# Fitting a nanobody to a bacterial ferredoxin domain

A leucine sits on one strand of this target, offering a greasy side chain between a glutamine and a glutamate. The target is a 2Fe-2S ferredoxin-type domain-containing protein from Bacillales, and the binder was a 117-residue nanobody. All the structures here were computed, so every effect on binding is a prediction rather than a measurement.

Target sequence: MGKFNIHVQPDNRTIESKEGNSILDIASQNGVKIKVGCKGGGCGICKIQVLEGEVERGITSRSVLSLEEIEQGYALSCKAEPKSDVVITYNRK

Starting nanobody: QVQLQESGGGLVQPGGSLRLSCAASGSVTDVSLMGWYRQAPGKQREPVAISNRGGKVRYAEPVKGRFTISRDNAQNKVYLQMNSLKPEDTAVYYCWLFQRSLFESSWGQGTQVTVSS

This is the structural model for those sequences.
Amino acid sequence: MGKFNIHVQPDNRTIESKEGNSILDIASQNGVKIKVGCKGGGCGICKIQVLEGEVERGITSRSVLSLEEIEQGYALSCKAEPKSDVVITYNRK
Amino acid sequence: QVQLQESGGGLVQPGGSLRLSCAASGSVTDVSLMGWYRQAPGKQREPVAISNRGGKVRYAEPVKGRFTISRDNAQNKVYLQMNSLKPEDTAVYYCWLFQRSLFESSWGQGTQVTVSS
């Protein structure tokens, strides 16, 4: 069962994950506009912060996400998939 | 329903300090995250400082070392000590919390912080 809830701030929205979809894909399908760059994880434009819960991050360059950023909960929404219910926040540009 | 009441905002000179307080009342159960967001004129609301139930805190990069969040879990209060204030800290500061059992968040009405000479 790959369904988890994603609470998104500052949008104050809760959306449901789909197995095989990144957080970015799910957000986009639900009208949450996380900014998109290269979709391959190389540019860092889709960065979010996971405040609660767990994600699978995929392979990400350390030039895009440092180990300190990962420890602080940062992930690339274009690569990340929830492993539990999650709370995320992001800056809209 | 949860109500959040902020206090402590105001006008302060650069280099000054303010302490924001927020009290949660109403059906305040299972609060896993509490913290502060801010919104400057013409900008999007952004996170400032967020504390989880276990005491882990996260700060936005521009405020690290200058702002300190603290949390009273028993009374469902959260505080933001703001030192070395700069004009770019001018914003409405919103108290925020997330209730895990309800999977919902709540916002306060905001308190204005103005840093100007």
């Amino acid at each position: 069962m790959g369904k988890f809830n994603i609470h998104v701030q500052p949008d104050n929205r809760t959306i449901e994950s789909k197995e095989g979809n990144s957080i970015l894909d799910i957000a986009s399908q639900n009208g949450v506009k996380i900014k998109v760059g290269c979709k391959g994880g190389g540019c860092g434009i889709c960065k979010i912060q996971v405040l609660e819960g767990e994600v699978e991050r995929g392979i990400t360059s350390r030039s895009v996400l440092s180990l300190e950023e990962i420890e602080q909960g940062y992930a690339l929404s274009c690569k990340a998939e929830p492993k539990s219910d999650v709370v995320i926040t992001y800056n809209r540009k | 329903q949860v109500q959040l009441q902020e206090s402590g905002g105001g006008l302060v000179q650069p280099g000054g300090s303010l302490r924001l307080s927020c009290a949660a009342s109403g059906s305040v159960t299972d609060v896993s995250l509490m913290g502060w967001y801010r919104q400057a004129p013409g900008k999007q609301r952004e996170p400032v400082a967020i504390s989880n139930r276990g005491g882990k805190v996260r700060y936005a990069e521009p405020v690290k070392g200058r702002f300190t969040i603290s949390r009273d879990n028993a009374q469902n209060k959260v505080y933001l000590q703001m030192n070395s204030l700069k004009p770019e800290d001018t914003a409405v500061y919103y108290c925020w919390l997330f209730q895990r059992s309800l999977f919902e968040s709540s916002w306060g009405q905001g308190t204005q912080v103005t840093v100007s000479s």

Residues are numbered sequentially along each chain, without an antibody numbering scheme. In the starting model, all three of the nanobody's CDR loops and part of its framework met the target, with several side chains gathered around that leucine, Leu51. A script chose the swaps, and each variant was compared with the best design so far, called the reference.

## 1. Ser105Glu

Ser105, in the binder's CDR3, hydrogen-bonded to the target's His7, Gln9 and Asn12 and rested against His7. The predicted effect of glutamate was strongly unfavorable for binding. No reliable pose emerged, perhaps because a longer, charged side chain could not fit where serine had.

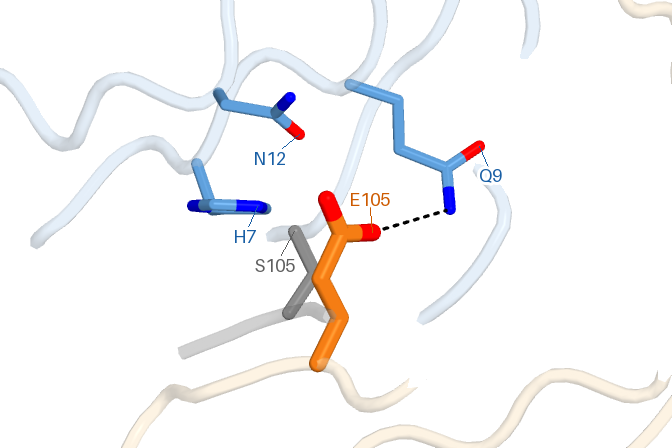
Ser105Glu beside His7, Gln9 and Asn12, with the old side chain in gray, the new one in orange and the target's residues in blue. Dashes in these pictures mark polar contacts in a single prediction; the discussion ignores those that don't recur across predictions.

## 2. Arg53Ile

Arg53, in CDR2, had no lasting contact with the target. With isoleucine there, predicted binding was preserved. The new residue also stayed clear of the target, which probably explains the indifference, although the binder's Trp107 picked up a contact with target Pro10. The starting design remained the reference.

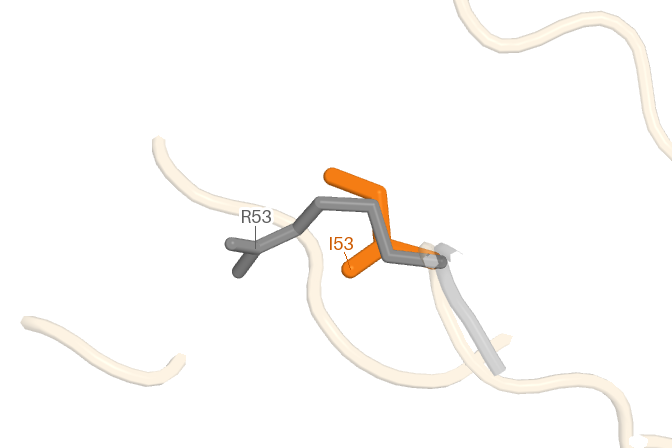
Arg53Ile, with no target residue near enough to be drawn.

## 3. Leu33Phe

Leu33, in CDR1, packed against the target's Leu51 and Val87. Phenylalanine was flagged for a large predicted loss of affinity. The variant had no dependable pose. Both side chains are hydrophobic, so the likely trouble was the size and shape of the rigid ring.

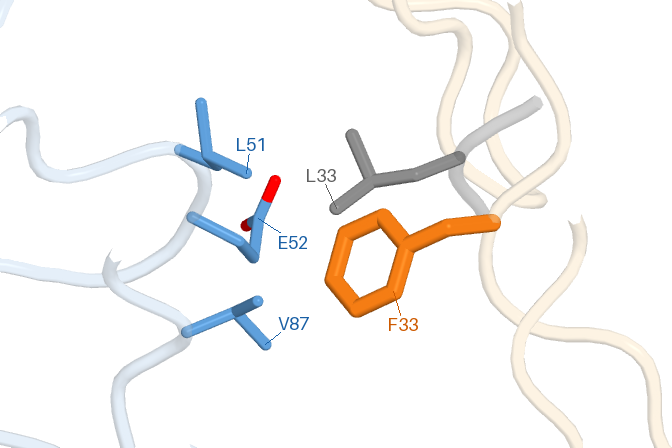
Leu33Phe with the target's Leu51, Glu52 and Val87.

## 4. Phe98Leu

Phe98, in CDR3, lay against the target's His7 and Val87. The computed effect of leucine was about neutral, and the swap was not kept. Leu98 only grazed the target's Gln9, Asn12 and Val87. The binder lost Ser32's hydrogen bond to target Glu52, among other contacts, while its Tyr59 backbone gained bonds to target Gln49 and Gln72. These changes may have balanced out.

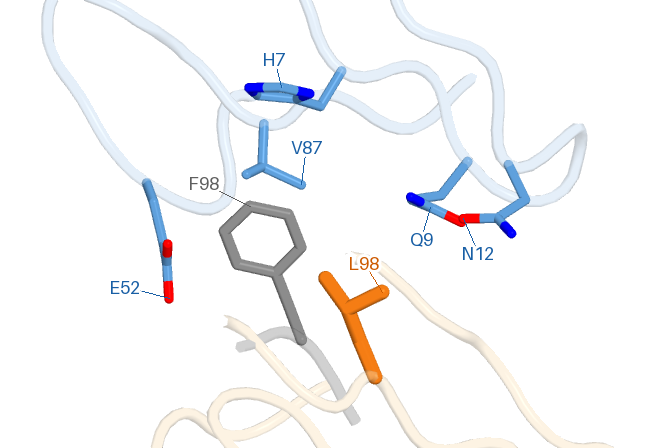
Phe98Leu with the target's His7, Gln9, Asn12, Glu52 and Val87.

## 5. Arg58Tyr

Arg58, in CDR2, packed on the target's Gln49 and Leu51 and hydrogen-bonded to the backbone of Val50, Leu51 and Gln72. Predicted binding improved with tyrosine, and this variant became the reference.

Tyr58 lay against the target's Gln49, Leu51 and Gln72 without those hydrogen bonds. Elsewhere, the binder's Tyr37 and Trp107 gained contacts with target Gln9 and Pro10, respectively. A flat ring may cover this patch better than a flexible, charged chain that is costly to pull out of water.

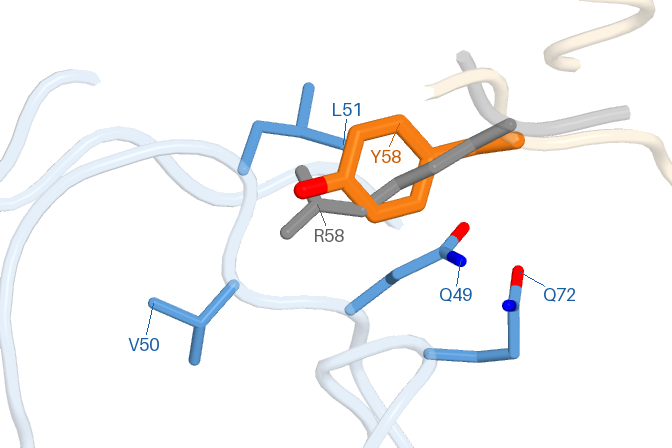
Arg58Tyr with the target's Gln49, Val50, Leu51 and Gln72.

## 6. Ser105Tyr

In the new reference, Ser105 still bonded to the target's His7, Gln9 and Asn12. Tyrosine drew a prediction of sharply reduced affinity, and no convincing pose was found. It has a hydroxyl like serine, but carries it at the far end of a ring that probably had no room here.

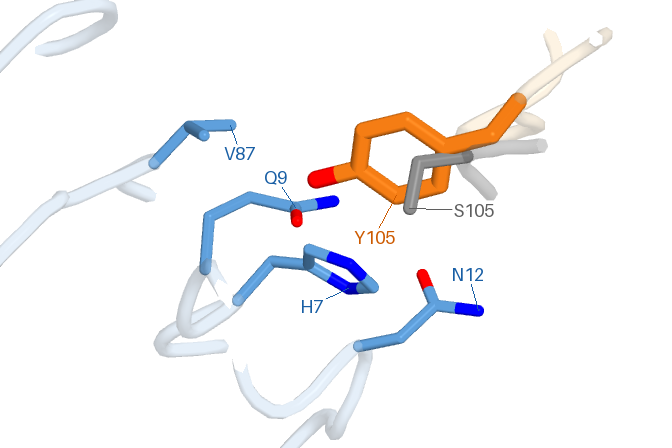
Ser105Tyr with the target's His7, Gln9, Asn12 and Val87.

## 7. Val57Ala

Val57, in CDR2, only brushed the target's Gln72. Trimming it to alanine was neutral for predicted binding. Ala57 made the same faint contact, suggesting that this side chain contributed little. The reference kept its valine.

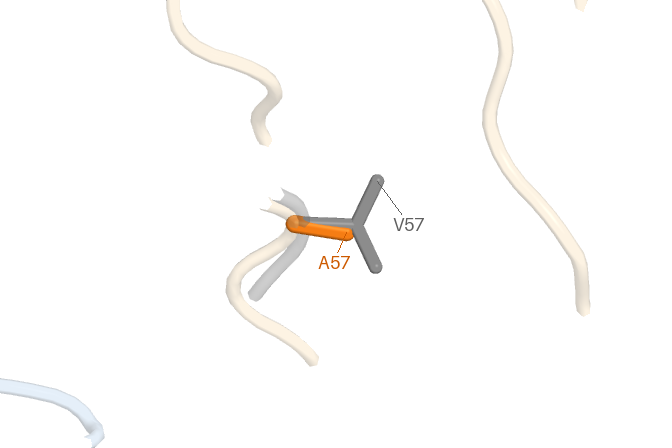
Val57Ala, with no target residue within drawing range.

## 8. Arg100Lys

Arg100, in CDR3, formed a salt bridge with the target's Glu52. With lysine, binding was expected to stay about the same, and the reference stood. Lys100 hardly reached Glu52, so either the bridge was worth little or a nearby positive charge was enough.

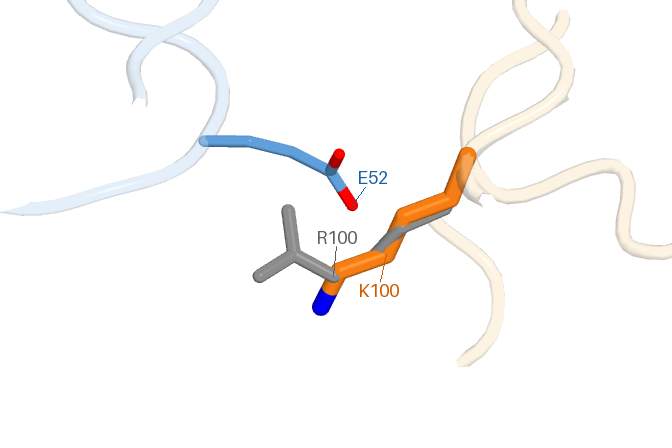
Arg100Lys beside the target's Glu52.

## 9. Ile50Phe

Ile50, in CDR2, packed against the target's Leu51. Phenylalanine was flagged for a predicted gain in affinity and joined Tyr58 in the reference.

Phe50 kept the Leu51 contact and also reached target Thr89. The binder's Pro47 settled against target Tyr90 and Asn91, and its Val57 backbone bonded to target Gln72, while a few packing contacts elsewhere lapsed. The larger ring probably filled space that isoleucine had left open.

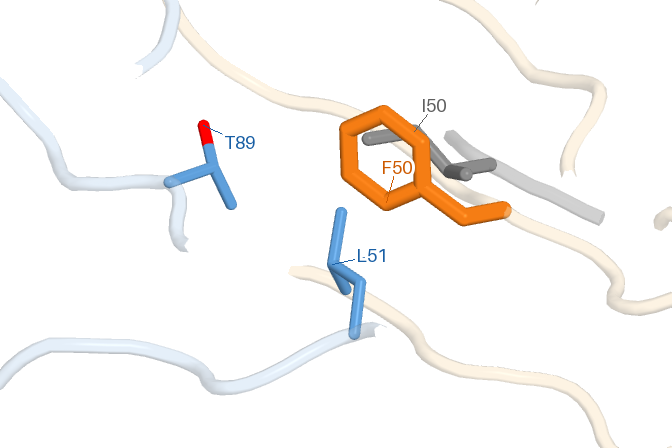
Ile50Phe with the target's Leu51 and Thr89.

## 10. Ser105Ala

This swap removed the hydroxyl from Ser105, the hydrogen-bonding partner of the target's His7, Gln9 and Asn12. The modelled effect on binding was neutral, and serine stayed in the reference. Ala105 touched the same residues only lightly. Set beside the glutamate and tyrosine results, this suggested that being small mattered more than making those bonds.

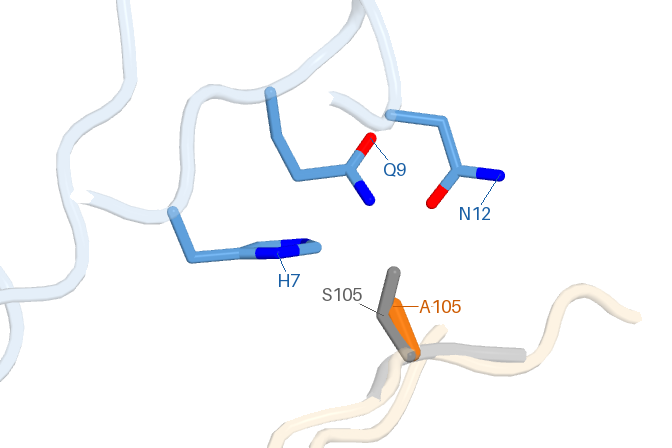
Ser105Ala with the target's His7, Gln9 and Asn12.

## 11. Phe98Ala

The binder's Phe98 still rested on the target's His7 and Val87. With alanine, predicted binding was severely impaired, and the complex had no trustworthy pose. Leucine had been tolerated in an earlier reference, so the position seemed to need hydrophobic bulk, though not necessarily a ring.

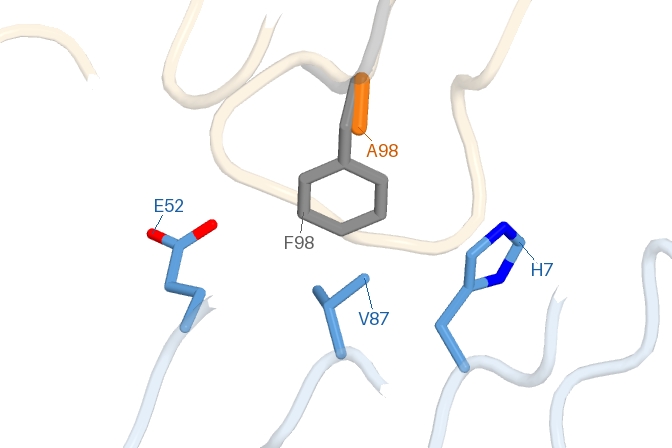
Phe98Ala laid onto the reference's pose, with the target's His7, Glu52 and Val87.

## 12. Ser105Glu

Glutamate was tried again in place of Ser105, next to the target's His7, Gln9 and Asn12, now with Phe50 and Tyr58 present. The prediction was a large loss of affinity, again without a reliable pose. The gains in CDR2 apparently could not offset a poor fit in CDR3.

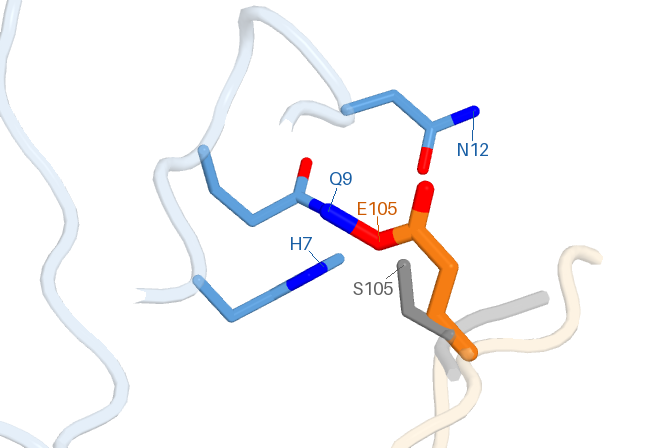
Ser105Glu in the updated binder, with the target's His7, Gln9 and Asn12.

## 13. Phe50Glu

The binder's Phe50 spanned the target's Leu51 and Thr89. The computed effect of glutamate was unfavorable for binding. Glu50 touched Leu51 but no longer Thr89, and the binder's Val57 and Tyr59 lost their backbone bonds to target Gln72. A carboxylate is probably a poor neighbor for a leucine that isoleucine and phenylalanine could both cover with hydrocarbon.

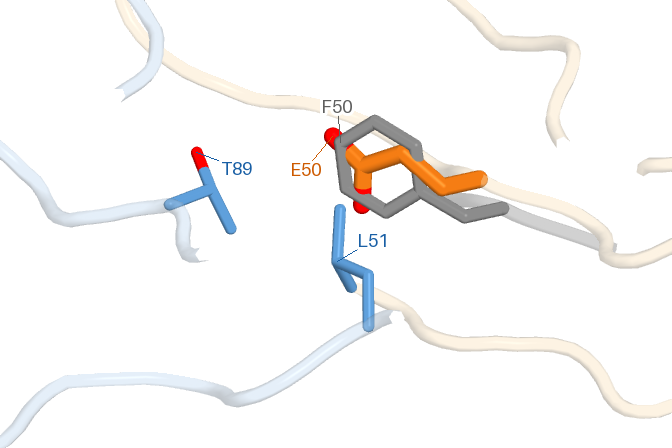
Phe50Glu with the target's Leu51 and Thr89.

## 14. Ser105Met

Here methionine replaced Ser105 beside the target's His7, Gln9 and Asn12. Binding was predicted to be greatly impaired, and no credible pose resulted. Methionine is uncharged and flexible, which left size as the simplest explanation for all the results at this position.

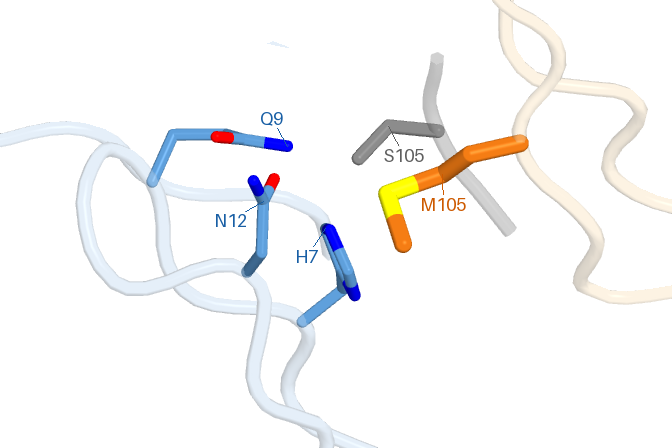
Ser105Met with the target's His7, Gln9 and Asn12.

## 15. Lys56Ile

Lys56, in CDR2, hydrogen-bonded to the backbone of the target's Glu71. Isoleucine was flagged for a predicted drop in affinity. The pose shifted, with Ile56 packing on target Gln49 and Leu51. The binder's Leu33 lost its contact with Leu51, and its Tyr37 traded a hydrogen bond to target Thr89 for one to Gln9. Lysine's bond, which an isoleucine side chain cannot make, may have helped hold the binder in register.

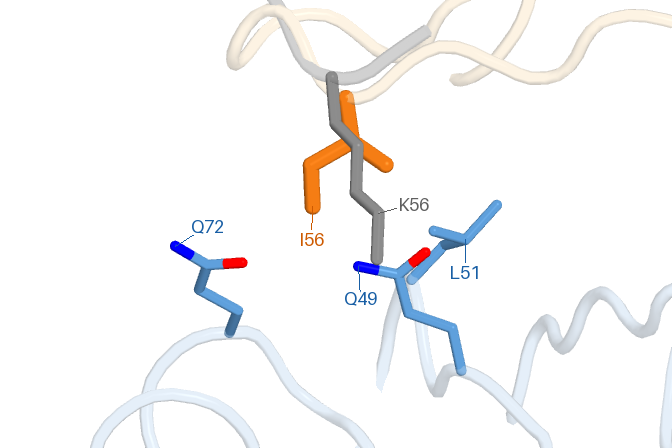
Lys56Ile with the target's Gln49, Leu51 and Gln72, the old binder laid onto the new pose.

## 16. Leu33Trp

The binder's Leu33 sat against the target's Leu51 and Val87. The predicted effect of tryptophan was strongly unfavorable. Trp33 packed on Leu51 and hydrogen-bonded to its backbone, but lost Val87. The binder's Val57 and Tyr59 also gave up their backbone bonds to target Gln72. As with phenylalanine, the ring was probably too bulky, and new contacts elsewhere did not compensate.

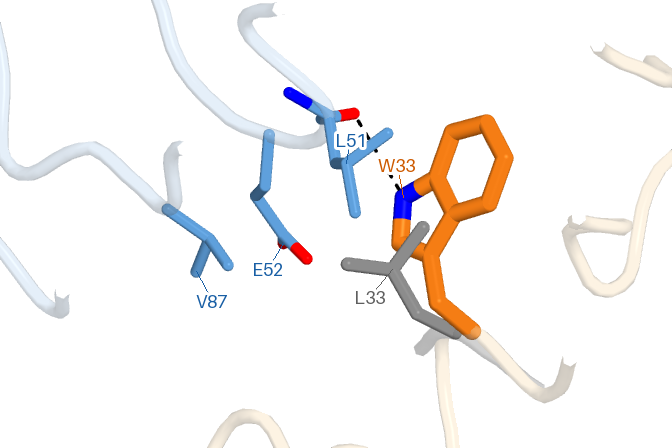
Leu33Trp with the target's Leu51, Glu52 and Val87.

## 17. Phe103Gly

Phe103, in CDR3, packed against the target's Asn5, His7, Thr14 and Asp85. With glycine, predicted binding improved, and the swap was kept.

Gly103 only skimmed the target's His7, Asn12 and Thr14. The binder's Trp96 gained a hydrogen bond to target Gln9, and its Lys64 packed on target Glu68. Its Ser105 let go of His7 and gained a backbone bond to Asn12. The contacts alone do not clearly explain the gain, but removing a ring from a polar patch may have let the loop settle more comfortably.

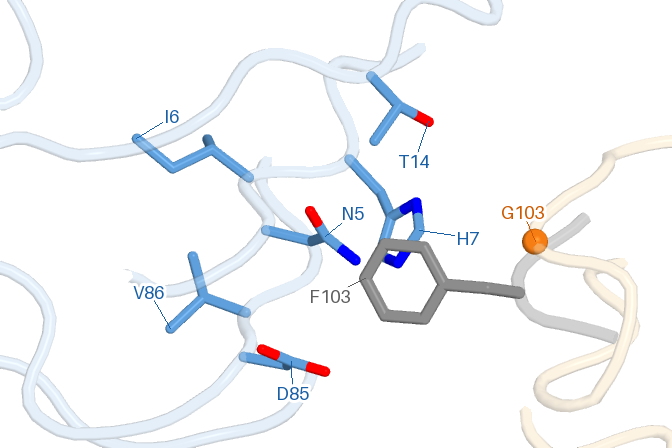
Phe103Gly with the target's Asn5, Ile6, His7, Thr14, Asp85 and Val86.

## What this target wants

The best design carried Ile50Phe/Arg58Tyr/Phe103Gly. It had a confidently modelled interface and was predicted to bind far better than the starting nanobody.

Final nanobody: QVQLQESGGGLVQPGGSLRLSCAASGSVTDVSLMGWYRQAPGKQREPVAFSNRGGKVYYAEPVKGRFTISRDNAQNKVYLQMNSLKPEDTAVYYCWLFQRSLGESSWGQGTQVTVSS

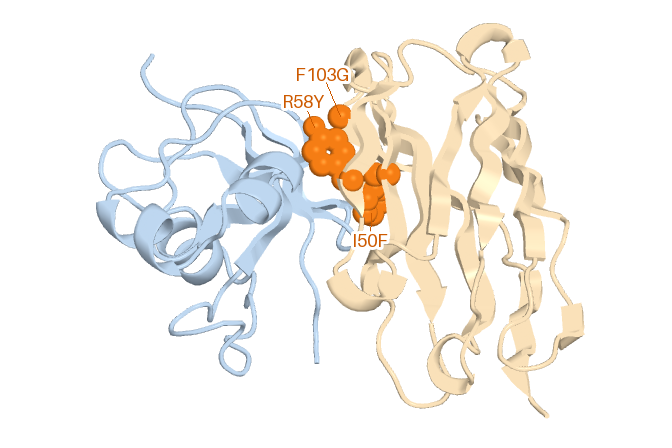
The final complex, with the target in pale blue, the binder in pale orange and the side chains that differ from the start as orange spheres.

The predictions favored close packing around the target's Leu51, with aromatic rings at binder positions 50 and 58 and a leucine at 33. Phe50 extended that cover to target Thr89, and Tyr58 to Gln72. Binder position 98, facing target His7 and Val87, needed a sizable hydrophobic side chain such as phenylalanine or leucine.

Near the target's Gln9 and Asn12, the models preferred a compact CDR3, with serine or alanine at 105 and glycine at 103. At the acidic edge they favored Lys56, which ended up in a salt bridge with target Glu71. The binder's Glu61 and Lys64 also paired with target Lys47 and Glu68, though neither was tested. Positions 53, 57 and 100 each tolerated the one swap tried.

The choices to avoid, by these predictions, were large side chains at binder position 105, aromatic rings at 33, alanine at 98, glutamate at 50 and isoleucine at 56.